Scientist: The starting design is a 65-residue minibinder: SIKEELEELIEEAREEFEEMVEKALKRSKNRAVRRRLLIYLLAVFRFFLAFLEVLLDILEDDEDD

Its target is a TetR family transcriptional regulator from Streptomyces: MDDAWEGFCRYLEKLCQLQACDRAFNDLVSARLPLHVAGREMYERAKELCIQIMRNAQEQGVLRGDVTAQDIAFVIWSQAGIIRATRTIAPQAWRRHLHLMLDAFRTDGAHELPEPPLTSQQVDQTLVTLECTEEDCREQS

Here is the predicted structure of the unmutated complex.
């Protein structure tokens, strides 16, 4: 608790470890499992806790100030793909990628990023698109 | 203590999860739909608990001096 960077790292490692150990959890956090109304409130509470850990590390100056919750979502989404692709070949490979991303999130050594982060509305639109099956979306486009 | 408060919050979350599961299962009689809903709700519960479990791990490290 005294080191917000340590808390941020432990939380992301915990989430990614759950992704590696639980297929349903991996599908939930990577938007492959549609959010059901019955669990929506608890899911939103979980997202708020993730944001709180990120913001606490930013307030201490250890996590770069230009990272948003949407960038954390990209880490989780990309980790989901790595975990699925390497599960039987190298089941711990996701740890290497995670630690590269953690190094990139430190304030020290950070350089200006191209492109702004996604807005909250753009994230919501992305989730709606991901919840459509490719077949459903193809018929409409 | 903070640790005891966190353990109580985890227990409260477990009770909320059990109530949510029971309520949701009453909405459907189809076995396959109920199974998928249970899997989904368990995943949501684990997502919520991940934060609290990290906090407990940190507090246990501090106590081990």
């Amino acid at each position: 608790m005294d080191d917000a960077w340590e808390g941020f790292c432990r939380y992301l490692e915990k989430l990614c470890q759950l992704q590696a150990c639980d297929r349903a959890f991996n599908d939930l956090v990577s938007a492959r499992l549609p959010l059901h109304v019955a669990g929506r409130e608890m899911y939103e509470r979980a997202k708020e806790l993730c944001i709180q850990i990120m913001r606490n590390a930013q307030e201490q100056g250890v996590l770069r100030g230009d990272v948003t919750a949407q960038d954390i979502a990209f880490v989780i989404w990309s980790q989901a793909g790595i975990i699925r692709a390497t599960r039987t070949i190298a089941p711990q490979a996701w740890r290497r990628h995670l630690h590269l991303m953690l190094d990139a999130f430190r304030t020290d050594g950070a350089h200006e990023l191209p492109e702004p982060p996604l807005t909250s509305q753009q994230v919501d639109q992305t989730l709606v698109t991901l919840e459509c099956t490719e077949e459903d979306c193809r018929e409409q486009s | 203590s903070i640790k005891e408060e966190l353990e109580e919050l985890i227990e409260e979350a477990r009770e909320e999860f059990e109530e949510m599961v029971e309520k949701a299962l009453k909405r459907s009689k189809n076995r396959a739909v109920r199974r998928r809903l249970l899997i989904y709700l368990l995943a949501v519960f684990r997502f919520f608990l991940a934060f609290l479990e990290v906090l407990l791990d940190i507090l246990e490290d501090d106590e081990d001096d």

How does the binder sit?

Colleague: Its second helix lays a largely hydrophobic face across the target's helices and a loop, with salt bridges at the edges. Its first helix adds contacts around target Met42. All structures and binding effects here are computed, with nothing measured. Each design is compared with the reference, the best one so far.

Scientist: Take valine in place of binder Ala43, which touches target Ala24, Phe25 and Leu28, and lysine in place of Asp61, which pairs with target Arg10. Briefly, how does binding change?

Colleague: Predicted binding erodes, and no reliable pose emerges. Crowding by valine or repulsion between lysine and arginine could be responsible.

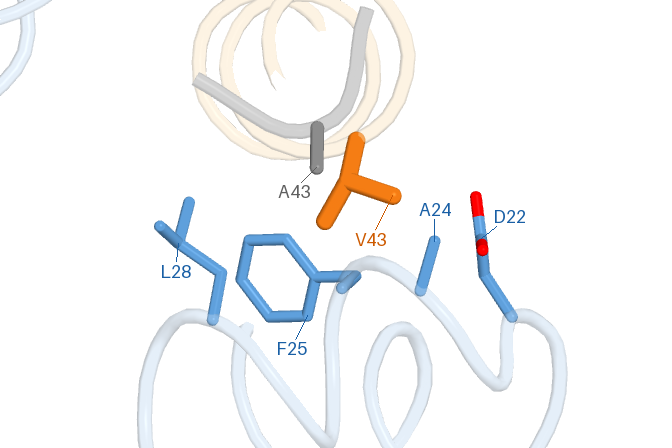
Valine (orange) in place of Ala43 (gray), overlaid on the earlier pose, with target Ala24, Phe25 and Leu28 (blue). In every panel, a dashed line is a polar contact in that particular model; some don't hold up in repeat predictions, and the text doesn't count them.

Scientist: How does affinity change with isoleucine in place of Phe45, which rests on target Met42, and asparagine in place of Asp57, which grazes target Arg10?

Colleague: The prediction is that it probably falls. The pose is uncertain, so losing the ring against methionine is only a possible cause.

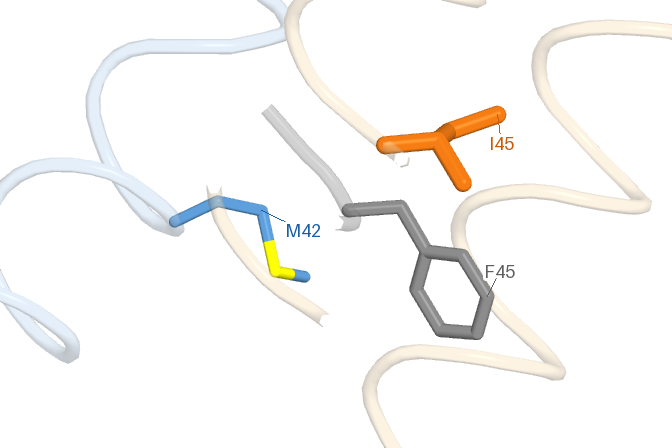
Isoleucine in place of Phe45, with target Met42.

Scientist: I'm considering ordering lysine in place of Arg27, which brushes target Val37, with serine in place of Ala43, beside target Ala24, Phe25 and Leu28. Better or worse?

Colleague: Worse; predicted binding drops, with no dependable placement. A hydroxyl may suit that greasy patch poorly, though either change could matter.

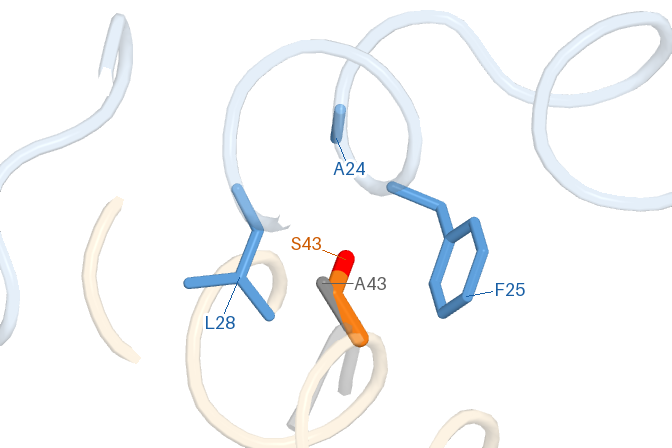
Serine in place of Ala43, with target Ala24, Phe25 and Leu28.

Scientist: Binder Ala24 skims target Ala38, and binder Phe51 meets target Tyr11, Leu49 and Ile53. If I put methionine in place of Ala24 and lysine in place of Phe51, does binding go down?

Colleague: Yes, it is predicted to drop. The pose is unresolved, but burying a charge among hydrophobic residues would plausibly be costly.

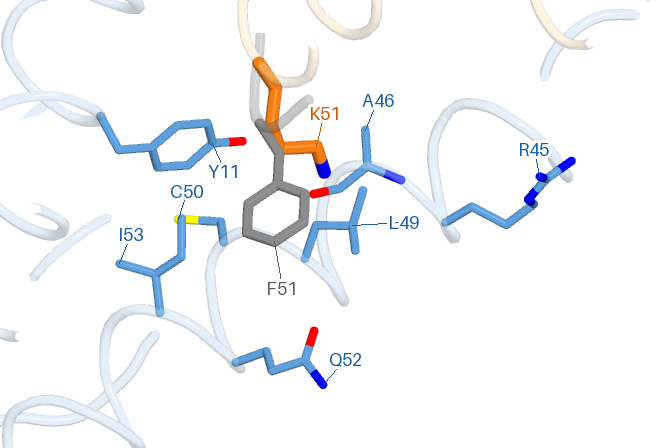
Lysine in place of Phe51, overlaid on the earlier pose, with target Tyr11, Leu49 and Ile53.

Scientist: Binder Glu16 lies against target Met42 and forms a salt bridge with target Arg45. Does threonine in place of Glu16 enhance affinity?

Colleague: No, computed affinity is diminished, and the binder has no clear position. Threonine is short and neutral, so it presumably forfeits the bridge.

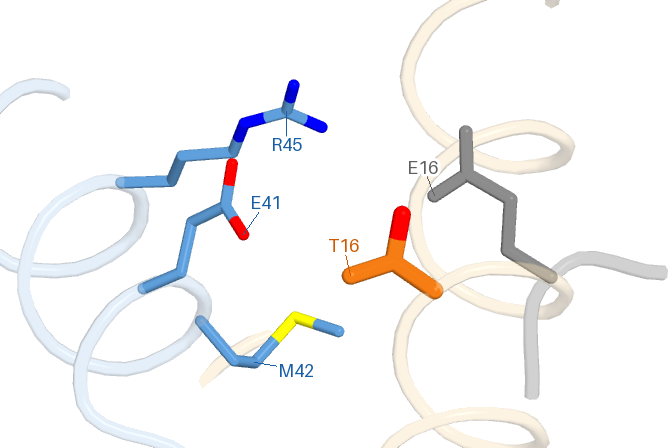
Threonine in place of Glu16, with target Glu41, Met42 and Arg45.

Scientist: Gain, loss or no change from glutamate in place of Leu9, which has no lasting target contact, and valine in place of Ala50, which touches target Tyr11?

Colleague: A predicted gain, and this replaces the starting design as the reference. Valine keeps target Tyr11 and adds Leu15, perhaps filling spare hydrophobic space, though the glutamate may contribute. Binder Arg46 reaches target Leu18, binder Tyr40 leaves target Gly39, and the bridge to target Lys14 passes from binder Glu53 to Asp57.

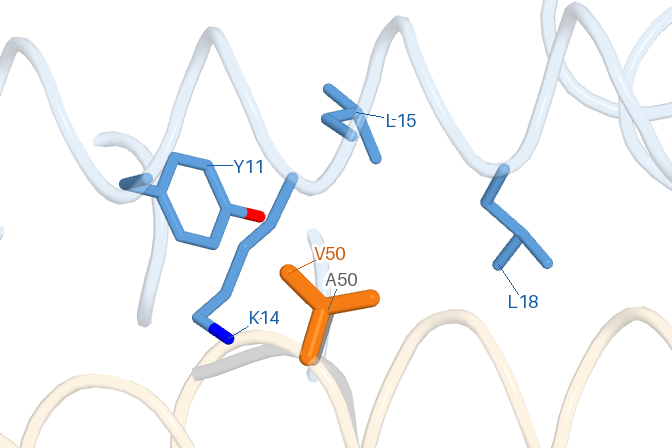
Valine in place of Ala50, with target Tyr11, Lys14, Leu15 and Leu18.

Scientist: Binder Phe51 now touches target Leu49 and Ile53, while binder Leu55 has no steady partner. What do leucine in place of Phe51 and phenylalanine in place of Leu55 do to binding?

Colleague: They sharply erode predicted binding, leaving no trustworthy pose. Moving the bulky ring a turn along the helix may spoil the fit, but this design cannot separate the changes.

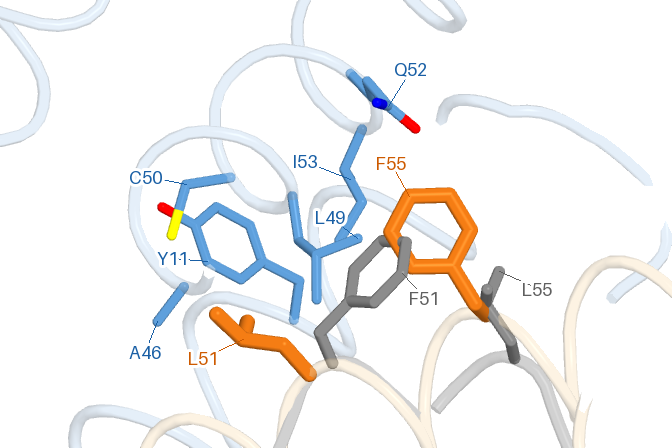
Leucine in place of Phe51 and phenylalanine in place of Leu55, with target Tyr11, Leu49 and Ile53.

Scientist: Binder Val44 nestles among target Leu28, Met42 and Tyr43. How does phenylalanine in place of Val44 change affinity?

Colleague: It probably lowers it greatly, according to the prediction. No convincing pose appears, and the ring is likely too large for that hollow.

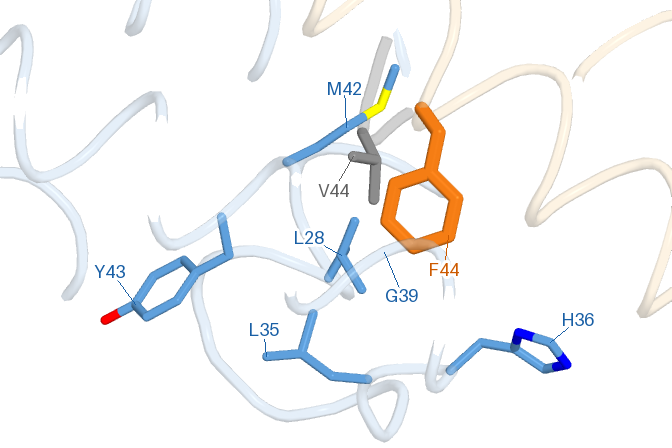
Phenylalanine in place of Val44, with target Leu28, Met42 and Tyr43.

Scientist: Suppose I order alanine in place of Val44, in that same hollow, with glutamate in place of Ile39, which just reaches target Ala24. Better or worse?

Colleague: Far worse; modelled binding drops and the placement is uncertain. Alanine may underfill a space that valine fits, although the new charge could also hurt.

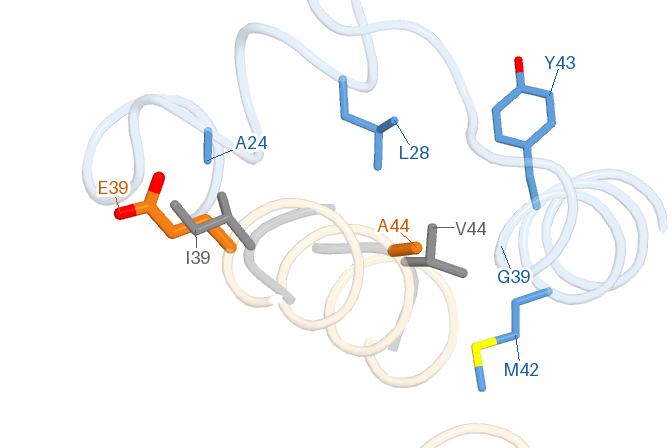
Alanine in place of Val44 and glutamate in place of Ile39, with target Ala24, Leu28, Met42 and Tyr43.

Scientist: Binder Phe45 touches target Met42, and binder Arg46 touches target Leu18 while pairing with Asp22. With tyrosine in place of Phe45 and lysine in place of Arg46, does binding go down?

Colleague: No, it is predicted to go up, and both changes enter the reference. The ring and the positive charge keep the same partners, so the contacts don't explain the gain.

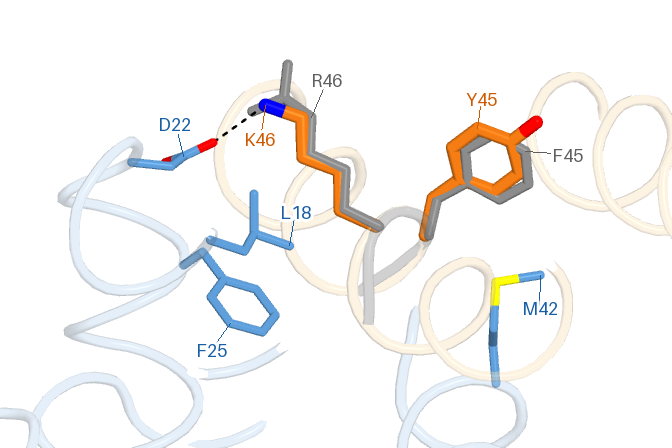
Tyrosine in place of Phe45 and lysine in place of Arg46, with target Leu18, Asp22 and Met42.

Scientist: Is affinity enhanced by leucine in place of Phe51, which lies on target Leu49 and Ile53, plus glutamine in place of Glu53, which grazes target Lys14?

Colleague: Yes, computed affinity is enhanced, making this the reference. Leucine meets target Tyr11, Ala46, Leu49 and Cys50, while glutamine has no stable contact. Binder Ala43 gains target Ala24, binder Phe47 trades target Lys47 for Cys50, and binder Val50 trades target Tyr11 and Leu15 for Leu18. Leucine may let the helix settle differently. Its earlier failure may therefore reflect the accompanying phenylalanine at 55, though other positions differ too.

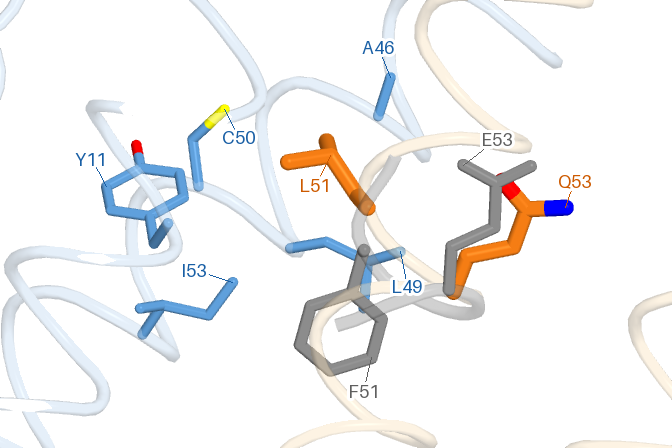
Leucine in place of Phe51 and glutamine in place of Glu53, with target Tyr11, Ala46, Leu49 and Cys50.

Scientist: Binder Phe48 covers target Met42, Arg45, Ala46 and Leu49. Gain, loss or no change from tyrosine in place of Phe48?

Colleague: A predicted gain, carried into the reference. The partners are unchanged and offer no clear explanation, but a hydroxyl might suit the polar edge near the arginine.

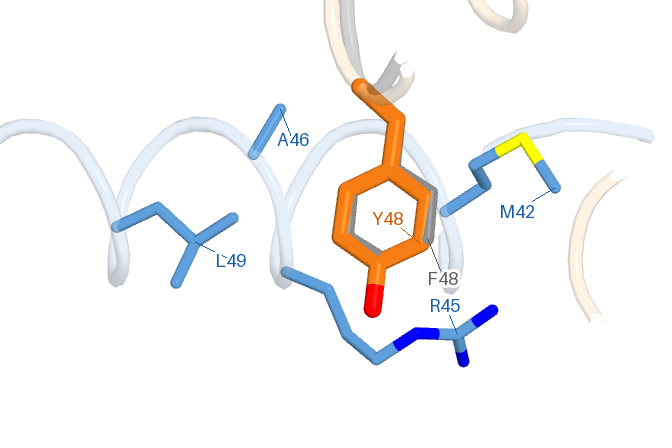
Tyrosine in place of Phe48, with target Met42, Arg45, Ala46 and Leu49.

Scientist: Explain briefly how binding responds to isoleucine in place of Leu37, which touches target His36, and glutamate in place of Asp57, which pairs with target Lys14.

Colleague: Predicted binding stays about as it is, so the reference stands. Glutamate keeps the bridge, while isoleucine loses the histidine, suggesting that contact is dispensable.

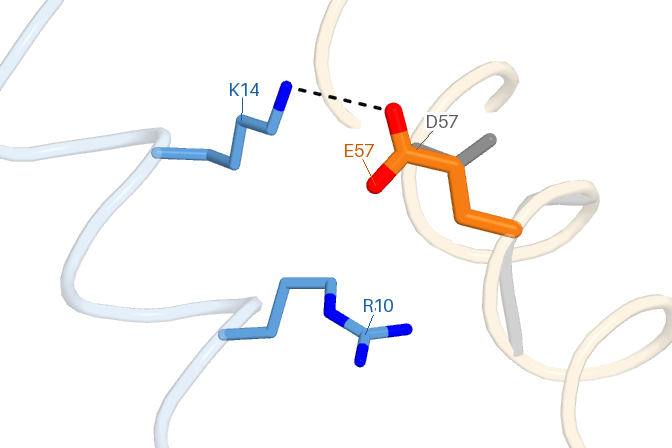
Glutamate in place of Asp57, with target Arg10 and Lys14.

Scientist: How does arginine in place of Ala32, which makes no regular target contact, change affinity?

Colleague: It probably leaves computed affinity unchanged, and it isn't kept. Arginine finds no steady partner either.

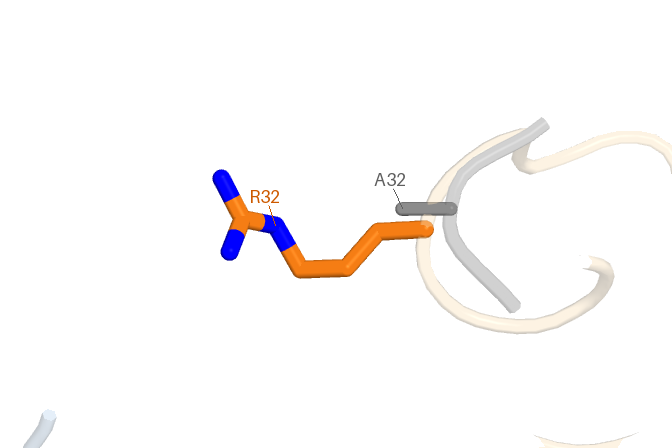
Arginine in place of Ala32, with no target residue near enough to draw.

Scientist: I might order leucine in place of Phe17, which brushes target Met42, with isoleucine in place of Ala43, which sits against target Ala24 and Leu28. Better or worse?

Colleague: Far worse in the prediction, with no credible pose. Valine, serine and isoleucine at 43 all appear in losing designs, suggesting room for little beyond alanine, but each comes with a second change.

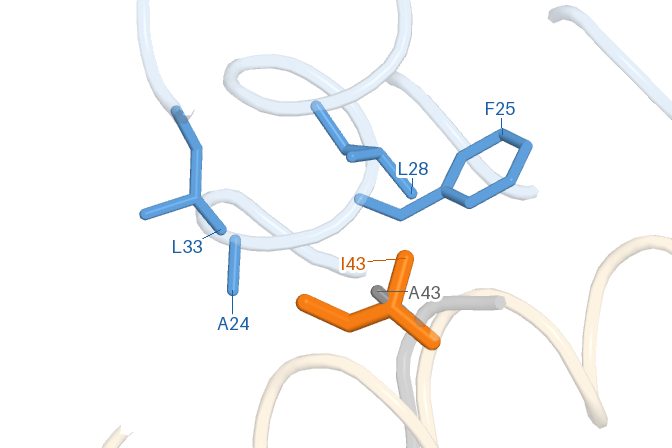
Isoleucine in place of Ala43, with target Ala24, Phe25, Leu28 and Leu33.

Scientist: If I introduce arginine in place of Ala32, still without a partner, and arginine in place of Asp62, which lies near the similarly charged target Asp3, does binding go down?

Colleague: No, it is expected to hold steady, and neither change is kept. Neither arginine makes a lasting contact. Removing the like-charge pairing brings no evident benefit, perhaps because the helix end is exposed to water.

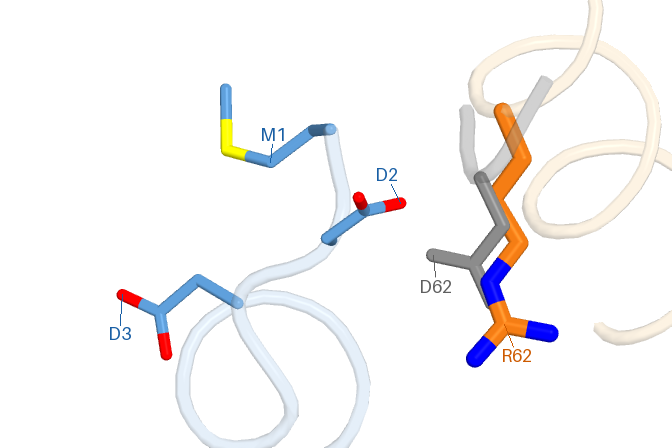
Arginine in place of Asp62, with target Met1, Asp2 and Asp3.

Scientist: Binder Leu37 touches target His36, and binder Phe47 sits among target Leu15, Phe25, Val29, Tyr43, Ala46 and Cys50. Do isoleucine in place of Leu37 and asparagine in place of Phe47 enhance affinity?

Colleague: No, predicted affinity is diminished. Asparagine only skims the pocket, and binder Ile37 and Tyr40 both lose target His36, including the tyrosine's hydrogen bond. New contacts, such as a bridge from binder Glu9 to target Arg45, don't compensate. Since the isoleucine appears tolerated in an earlier design, emptying the hydrophobic pocket is the likelier cause.

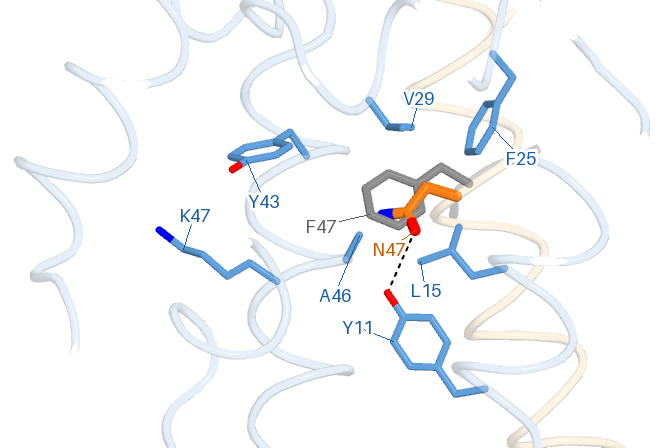
Asparagine in place of Phe47, with target Leu15, Phe25, Val29, Tyr43 and Ala46.

Scientist: Binder Met20 touches target Met42. Binder Tyr40 contacts target Leu28, Leu33, Leu35 and His36, hydrogen bonding to the histidine's backbone. Gain, loss or no change from tyrosine in place of Met20 and leucine in place of Tyr40?

Colleague: A predicted loss. The new tyrosine keeps target Met42, and leucine stays on the loop but gives up target Leu28 and the hydrogen bond. Binder Asp57 also loses its bridge. The missing ring and hydroxyl at 40 are plausible causes, though not isolated.

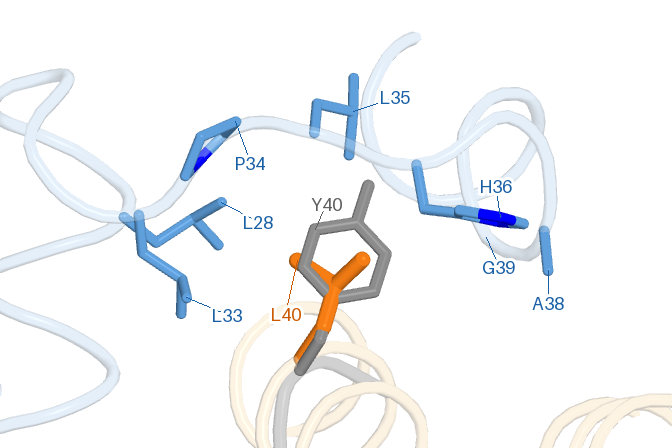
Leucine in place of Tyr40, with target Leu28, Leu33, Leu35 and His36.

Scientist: What about ordering arginine in place of Val44, among target Leu28, Met42 and Tyr43, with valine in place of Lys46, which touches target Leu18 and pairs with Asp22? Better or worse?

Colleague: Far worse; expected binding drops, and no pose is reliable. The changes probably force a long, charged side chain into a snug hydrophobic site while removing a salt bridge.

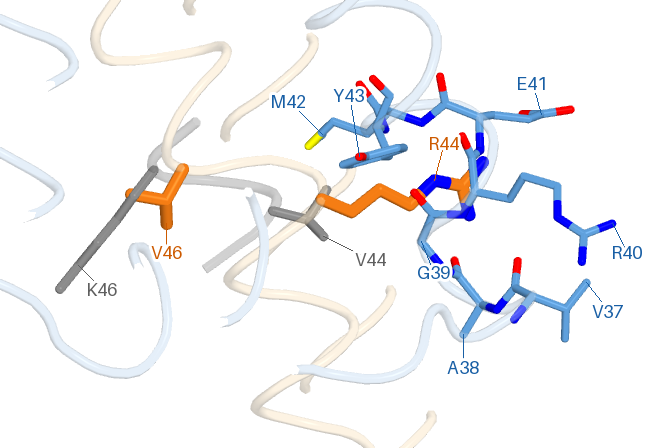
Arginine in place of Val44 and valine in place of Lys46, overlaid on the earlier pose, with target Gly39, Met42 and Tyr43.

Scientist: Which design is best overall?

Colleague: The reference that gains tyrosine in place of Phe48. It also carries Glu9, Tyr45, Lys46, Val50, Leu51 and Gln53, and is predicted to bind far better than the start, with a confidently modelled interface.

Its sequence is: SIKEELEEEIEEAREEFEEMVEKALKRSKNRAVRRRLLIYLLAVYKFYLVLLQVLLDILEDDEDD

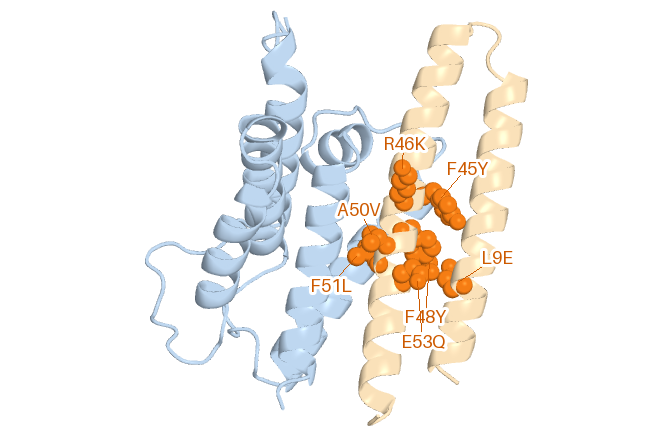
The final complex, with the target pale blue, the binder pale orange and side chains that differ from the start as orange spheres.

Scientist: So what does this target want from a binder?

Colleague: The predictions favor a helix with a closely fitted hydrophobic face. On the binder, that means phenylalanine at 47 to fill the pocket, valine at 44, a small alanine at 43, and tyrosine at 40 to lie along the target loop and hydrogen bond to its backbone. Tyrosine is preferred to phenylalanine at 48. An aromatic ring at 45, valine at 50 and leucine at 51 also feature in improved designs, though their separate contributions are unknown.

Around that face, they favor complementary charges: binder Glu16 for target Arg45, binder Lys46 for target Asp22, and acidic residues at binder positions 57 and 61 for target Lys14 and Arg10. They argue against a bulky ring at 44 or threonine at 16. Less directly, because the changes come in pairs, they also argue against enlarging 43, shrinking 44, or putting polar or charged side chains at 44, 47 or 51. Arginine at peripheral positions 32 and 62 brings no predicted benefit.